The target is an Fe-S oxidoreductase from Thermodesulfobacteriota.

Target sequence: MSKKLFECKRCGFCCQGESTVSLSSDEQKSIAAFLGLSISRFLEHYTVNKGSHIEMKIVNGHCIFYDEKNKLCQIHPVKPFRCRQWPLHPSILKDKDSFEIIRASCPGFAKEATWEEIKTLVKKHEFT

Starting minibinder: QRSVRKFLRFVDYFAENPGSPPPRMIVEAGVRYAGSPEDRELIREAFRKLGLYDEFERELRRQ

Predicted structure:
């Protein structure tokens, strides 16, 4: 463990765009509780229903919870699973091309990290 | 080394779970792989299926 294979660089890329990851019912409850809100107020003020799923609102091209000035997530302790999982996604286990595509999007991977090393890290992450 | 087939295979992993990965990531990856007119059309069709076509088109024009 002295070799750090992945470390988030706080680049903010995962929080930018025109949509966010989806929220499960449990995640909705956890975030609402963290914010001190009822579930209905949380849903009203911080989410959008896309029909097939519920996601967080976008404000000025980024997730409503992303603090662009300080490059931090305001709900970091209760981040949705997909935000915690990314970029150590299970597709890396399926083939090297998926790793290369993901690595190109995230500066957090050590330059010298091999696919085999990252697969081991993904397996540990997936079971924890 | 960028092949549209690599990207399309990658997209197939998300067909069962919309909203994962972060949508911005897959949109920008698609732009990286949209090199030729033919490759762009294949990628557009993939993004229509994902429900991210408009975001992809906006990002492509930004390049």
């Amino acid at each position: 463990m002295s070799k750090k294979l992945f470390e988030c660089k706080r680049c903010g890329f995962c929080c930018q765009g025109e949509s966010t990851v989806s929220l499960s019912s449990d995640e909705q409850k956890s975030i609402a509780a963290f914010l001190g809100l009822s579930i209905s107020r949380f849903l009203e003020h911080y989410t959008v229903n896309k029909g097939s799923h519920i996601e967080m609102k976008i404000v000025n091209g980024h997730c409503i919870f992303y603090d662009e000035k300080n490059k931090l997530c305001q709900i970091h302790p209760v981040k949705p699973f997909r935000c915690r999982q990314w970029p150590l996604h299970p597709s890396i286990l399926k083939d090297k091309d998926s790793f290369e595509i993901i690595r190109a999007s995230c500066p957090g991977f050590a330059k010298e990290a091999t696919w085999e090393e990252i697969k081991t890290l993904v397996k540990k992450h997936e079971f924890t | 080394q960028r092949s549209v087939r690599k990207f399309l295979r990658f997209v197939d992993y998300f067909a069962e779970n919309p909203g994962s990965p972060p949508p911005r990531m897959i949109v920008e990856a698609g732009v990286r792989y949209a090199g030729s007119p033919e490759d762009r059309e294949l990628i557009r069709e993939a993004f229509r299926k994902l429900g991210l076509y408009d975001e992809f088109e906006r990002e492509l024009r930004r390049q």

All structures and binding outcomes here are computed rather than measured.

The first mutant carries N17D in the binder's first helix, where Asn17 only grazes target Arg82. The modelled interaction gets stronger. Asp17 forms a salt bridge with Arg82, suggesting that a similarly sized side chain benefits from a complementary charge. This mutant becomes the incumbent, the design on which others are built until one improves on it.

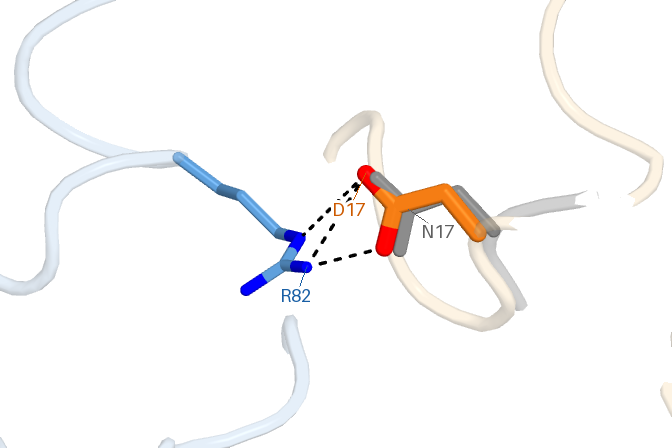
N17D beside target Arg82, with the old side chain gray, the new one orange and the target blue. In every panel, a dashed line is a polar contact in that particular model; the text counts only contacts that most of the models share.

The next mutant combines R9H, R24L and R58N. Arg9 skims target Asp95, Arg24 rests against target Phe13 and Gln16, and Arg58 pairs with target Glu18. The result is a poorer predicted binder. His9 stays marginal and Leu24 adds target Gly17, while Asn58 replaces the salt bridge with a hydrogen bond. Lost charge pairing is a plausible cause.

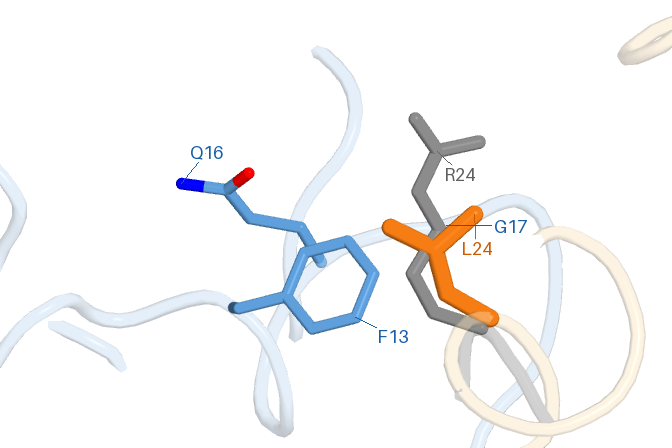
R24L with target Phe13, Gln16 and Gly17.

S20D, R24W and E55R alter the lightly engaged loop residue Ser20, Arg24 beside target Phe13, and Glu55, which hydrogen-bonds to target Ser19 and the Glu18 backbone. Together they are expected to reduce affinity sharply. Asp20 hydrogen-bonds to target His89 and Arg55 forms a salt bridge with Glu18, but Glu55's hydrogen bonds vanish and Trp24 leaves Phe13. These losses may outweigh the better charge match.

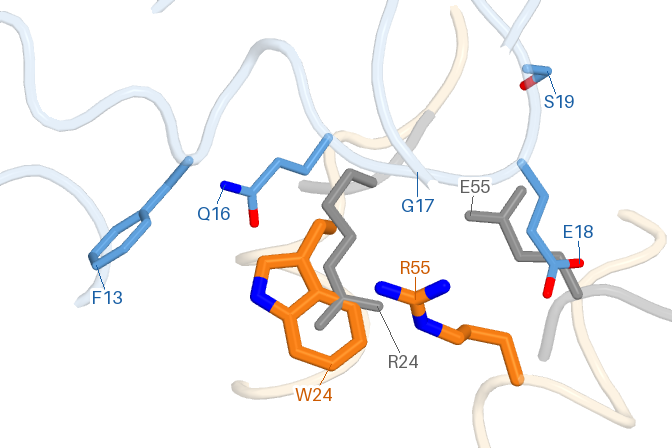
E55R and R24W with target Phe13, Gln16, Glu18 and Ser19.

P23N replaces a second-helix proline lying against target Ser19, Thr20 and Val21, while R24V and E55N revisit the contacts with target Phe13 and Glu18. By the model, this mutant is far less likely to bind. Val24 keeps its neighbors, but Asn23 only hydrogen-bonds to Ser19, and Asn55 to Glu18. Polar contacts may poorly replace proline's rigid fit.

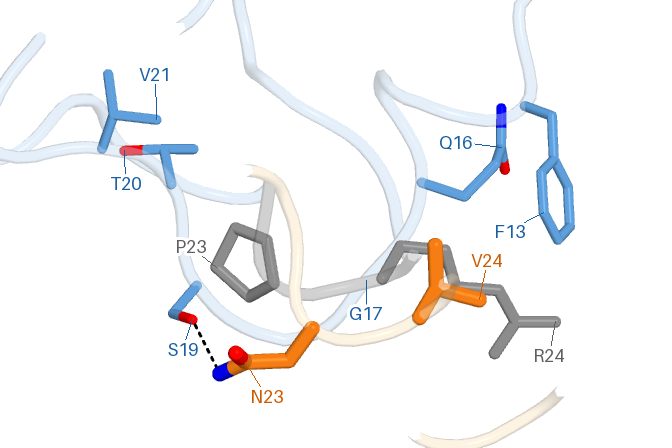
R24V and P23N with target Phe13, Gln16, Ser19, Thr20 and Val21.

P18N and E55H change Pro18, whose backbone hydrogen-bonds to target Ser22, and Glu55, the partner of target Glu18 and Ser19. The modelled interaction weakens. Asn18 hardly reaches the target, and His55 touches Glu18 without hydrogen bonding, which may account for the decline.

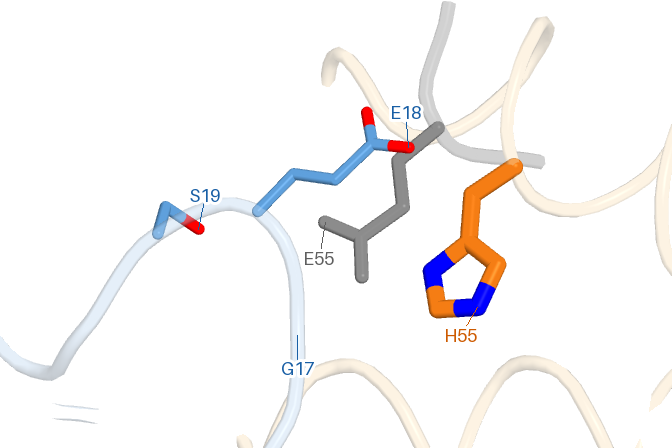
E55H with target Gly17, Glu18 and Ser19.

F10Y, P18I and R58V come next. Phe10 nestles against target Ser98, Ile101 and Ile102, Pro18 bonds to Ser22, and Arg58 pairs with Glu18. Predicted affinity falls steeply. Tyr10 keeps the same neighbors, Ile18 makes little contact, and Val58 disengages. The lost salt bridge or a hydroxyl near nonpolar side chains could be responsible.

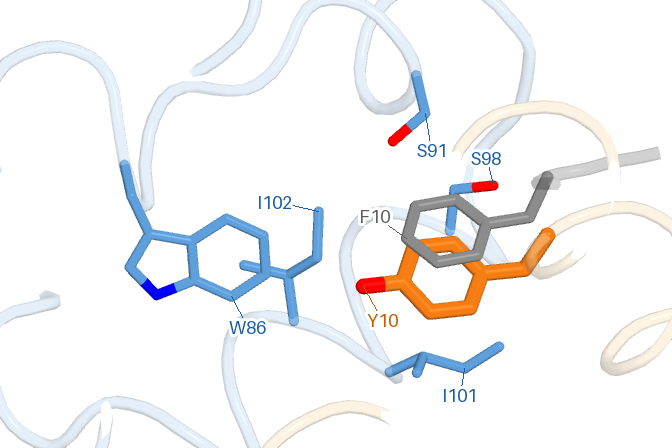
F10Y with target Ser98, Ile101 and Ile102.

P18G alone removes the ring from the loop residue bonded to target Ser22. Expected affinity is about the same, so the incumbent stays. Gly18 has no lasting target contact, while binder Phe14 reaches target Arg82 and Trp86. The Ser22 bond seems dispensable, making its loss a weak explanation for the earlier declines.

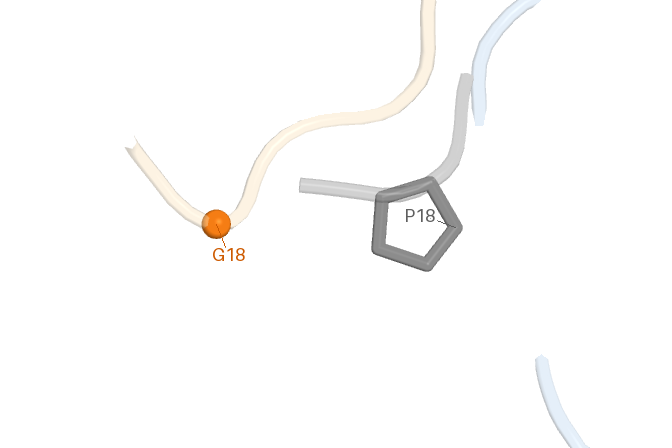
P18G, with the old binder overlaid on the new pose.

D17E, P23T and E55N alter the partners of target Arg82, Ser19 through Val21, and Glu18, respectively. A much poorer predicted binder results. Glu17 preserves the salt bridge, but Thr23 trades proline's broad contact for hydrogen bonds to Ser19, and Asn55 loses the bonds to Ser19 and the Glu18 backbone. Positions 23 and 55 are therefore the likelier causes.

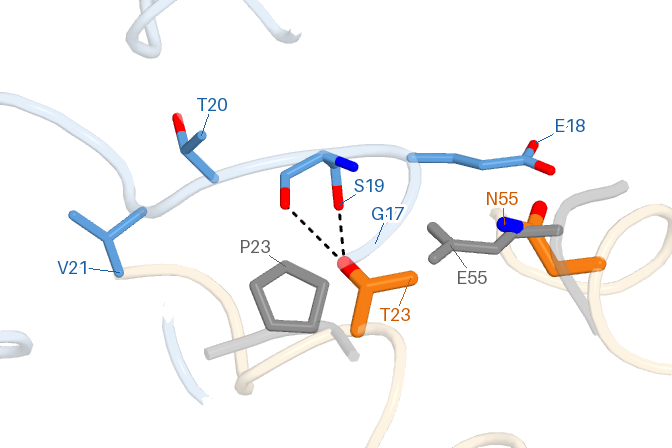
P23T and E55N with target Gly17 through Val21.

Another mutant joins Y13F, G19P and R62E. Tyr13 hydrogen-bonds to target Asp95, Gly19 brushes target Ser22, and Arg62 pairs with Glu18. The modelled interaction gets much weaker. Binder Phe13 still touches target Ser91 and Lys94 but lacks the bonding hydroxyl, and Glu62 loses the salt bridge. Either loss could matter, as could a loop stiffened by Pro19.

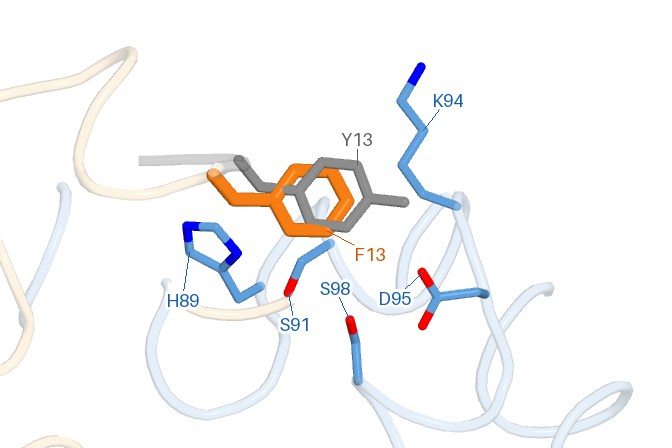
Y13F with target Ser91, Lys94 and Asp95.

F10Q, E28H and R58H replace Phe10 at the target's isoleucines, Glu28 against target Phe13 and Ser105, and Arg58 at Glu18. Binding becomes less likely, by the model. Gln10 hydrogen-bonds to target Ser91 and Ser98 but leaves Ile102, His28 loses the Ser105 bond, and His58 forms no salt bridge. New hydrogen bonds apparently cannot repay the lost nonpolar and ionic contacts.

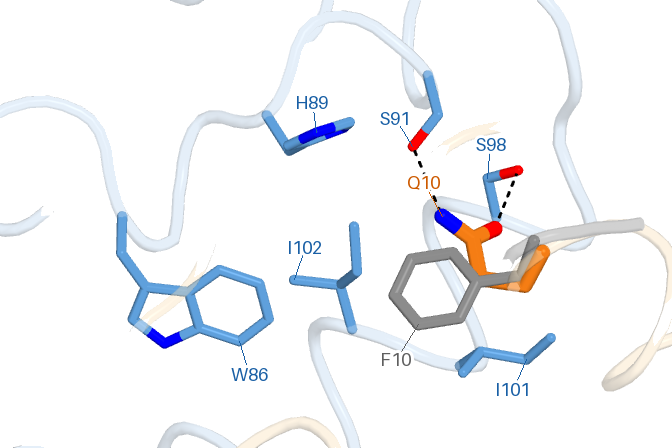
F10Q with target Ser91, Ser98, Ile101 and Ile102.

Y13E and R58K change the tyrosine bonded to target Asp95 and an arginine paired with target Glu18. The pair is expected to reduce affinity. Glu13 brings negative charge near Asp95, probably causing repulsion. Lys58 retains a salt bridge, although binder Arg62 loses its own.

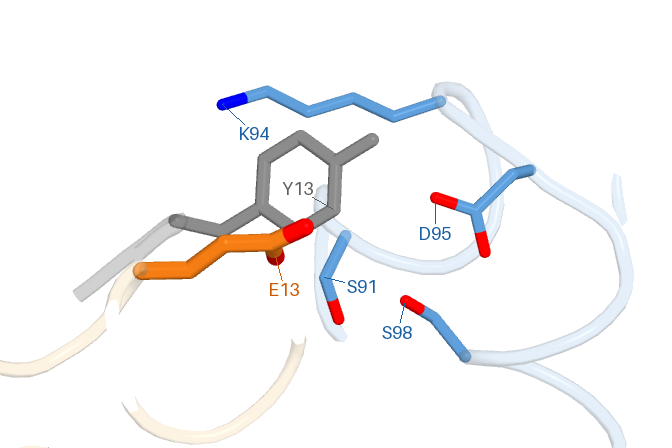
Y13E with target Ser91, Lys94 and Asp95.

K6H, G19I and P22I replace Lys6, paired with target Asp97, the marginal Gly19, and Pro22, seated against target Cys14, Val21 and Trp86. This is a poorer predicted binder. Ile19 gains contact with target Ser22, Phe81 and Arg82, but His6 loses the salt bridge, Ile22 leaves Val21, and binder Pro21 leaves Trp86. Weaker charge pairing or a reshaped loop may be responsible.

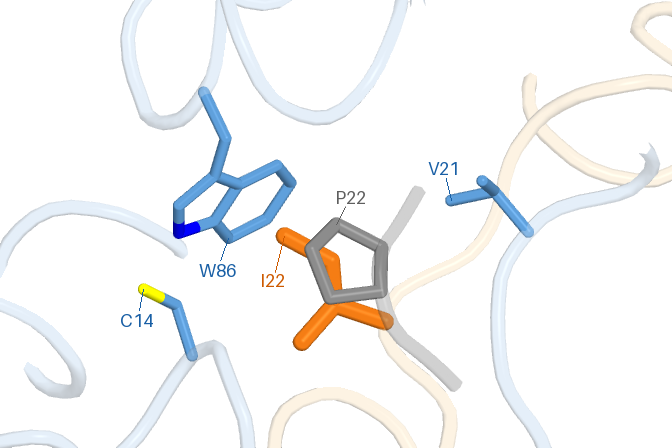
P22I with target Cys14, Val21 and Trp86.

S20I and M25P alter Ser20, which skims target Val21, Arg82 and His89, and Met25, which touches target Phe13, Cys14, Trp86 and Ser105. The modelled interaction strengthens, making this the incumbent. Ile20 remains peripheral, Pro25 keeps all those neighbors except Ser105, and binder Ile26 reaches Trp86. Proline is often tolerated near a helix's start and may steady this one, though neither substitution is tested alone.

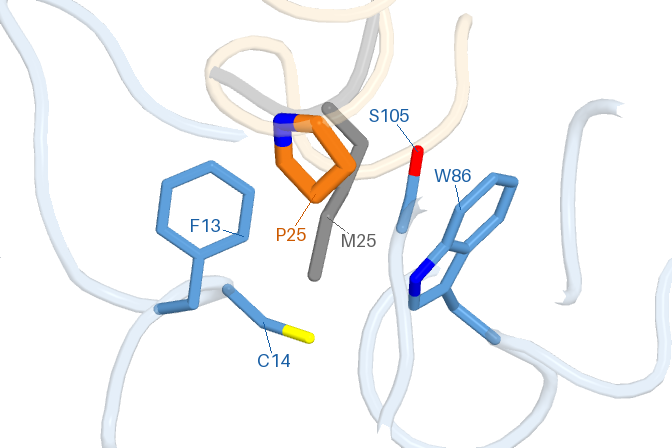
M25P with target Phe13, Cys14, Trp86 and Ser105.

F14L, P18G and R61A follow. Phe14 leans on target His89, Pro18 now only grazes Arg82, and Arg61 has no persistent partner. The combination is expected to enhance affinity and becomes the incumbent. Leu14 retains His89, while the backbones of Gly18 and Ile20 hydrogen-bond to target Arg82 and Ser22, respectively. Glycine may let the loop settle, but it was neutral earlier, so any benefit would depend on the other substitutions.

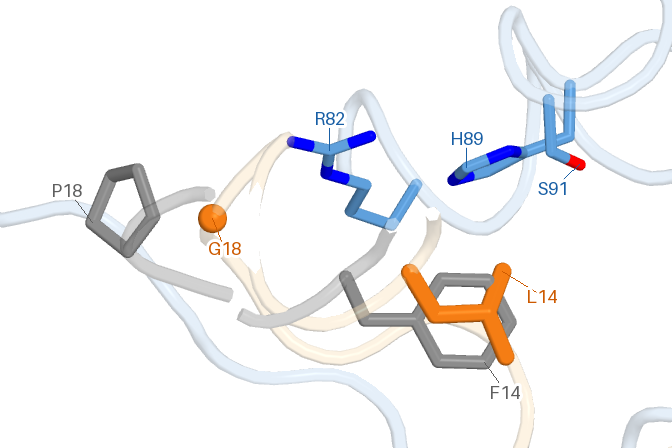
F14L and P18G with target Arg82, His89 and Ser91.

E28G removes a second-helix side chain resting on target Phe13. Predicted binding is essentially unchanged, and the incumbent stands. Gly28 loses that contact and Ile20 its Ser22 bonds, while binder Glu16 pairs with target Lys94, perhaps compensating.

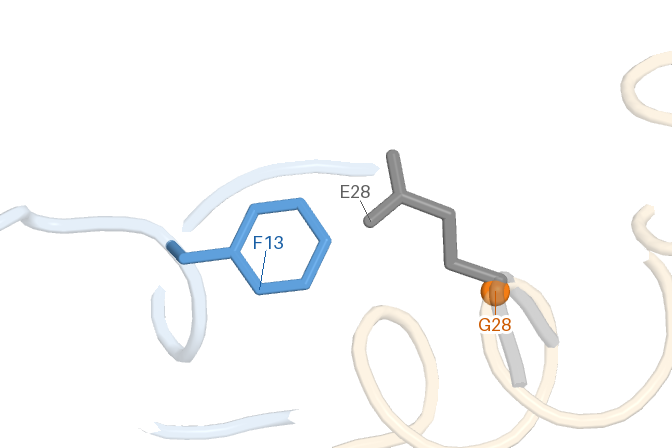
E28G with target Phe13.

R24M replaces the arginine lying along target Phe13 and Gln16. The modelled interaction holds about level, and the substitution is not kept. Met24 preserves both contacts and adds target Gly17, suggesting that a long side chain serves here without a charge.

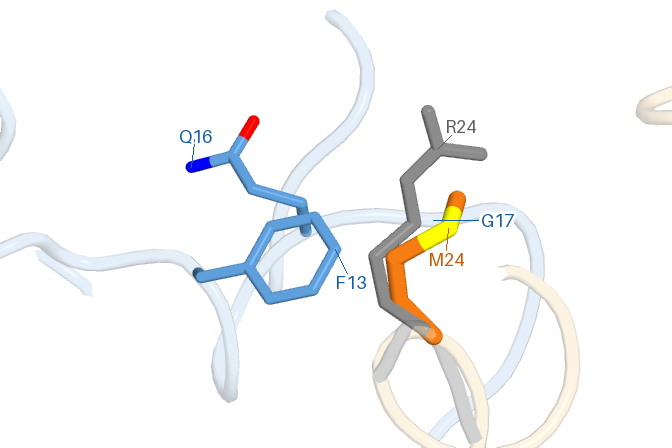
R24M with target Phe13, Gln16 and Gly17.

The best design carries F14L, N17D, P18G, S20I, M25P and R61A. It is a far better predicted binder than the start, with a confidently modelled interface.

Final sequence: QRSVRKFLRFVDYLAEDGGIPPPRPIVEAGVRYAGSPEDRELIREAFRKLGLYDEFERELARQ

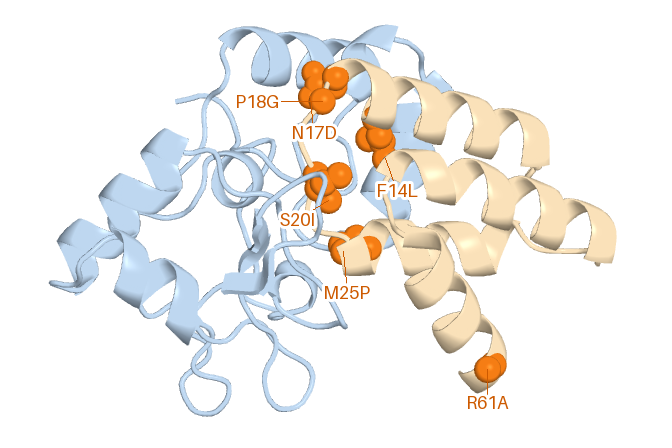
The final complex, with the target pale blue, the binder pale orange and substituted side chains as orange spheres.

The predictions favor a nonpolar center: binder Phe10 against target Ile101 and Ile102, and prolines at 21, 22, 23 and 25 fitted to the surface around target Cys14, Thr20 and Trp86. Around it they favor complementary charges, with Asp17 facing target Arg82, Lys6 facing Asp97, and Arg58 and Arg62 facing Glu18. They also favor hydrogen bonds from binder Tyr13 to target Asp95, and from Glu55 to target Ser19 and the Glu18 backbone.

Binder positions 18 and 28 tolerate glycine, and 24 tolerates methionine. The model disfavors mutants that put polar side chains at 10 or 23, place an acid at 13, replace Glu55 or give up the salt bridges. Only Asp17's benefit is shown in isolation; the other preferences are inferred from combined substitutions and modelled contacts.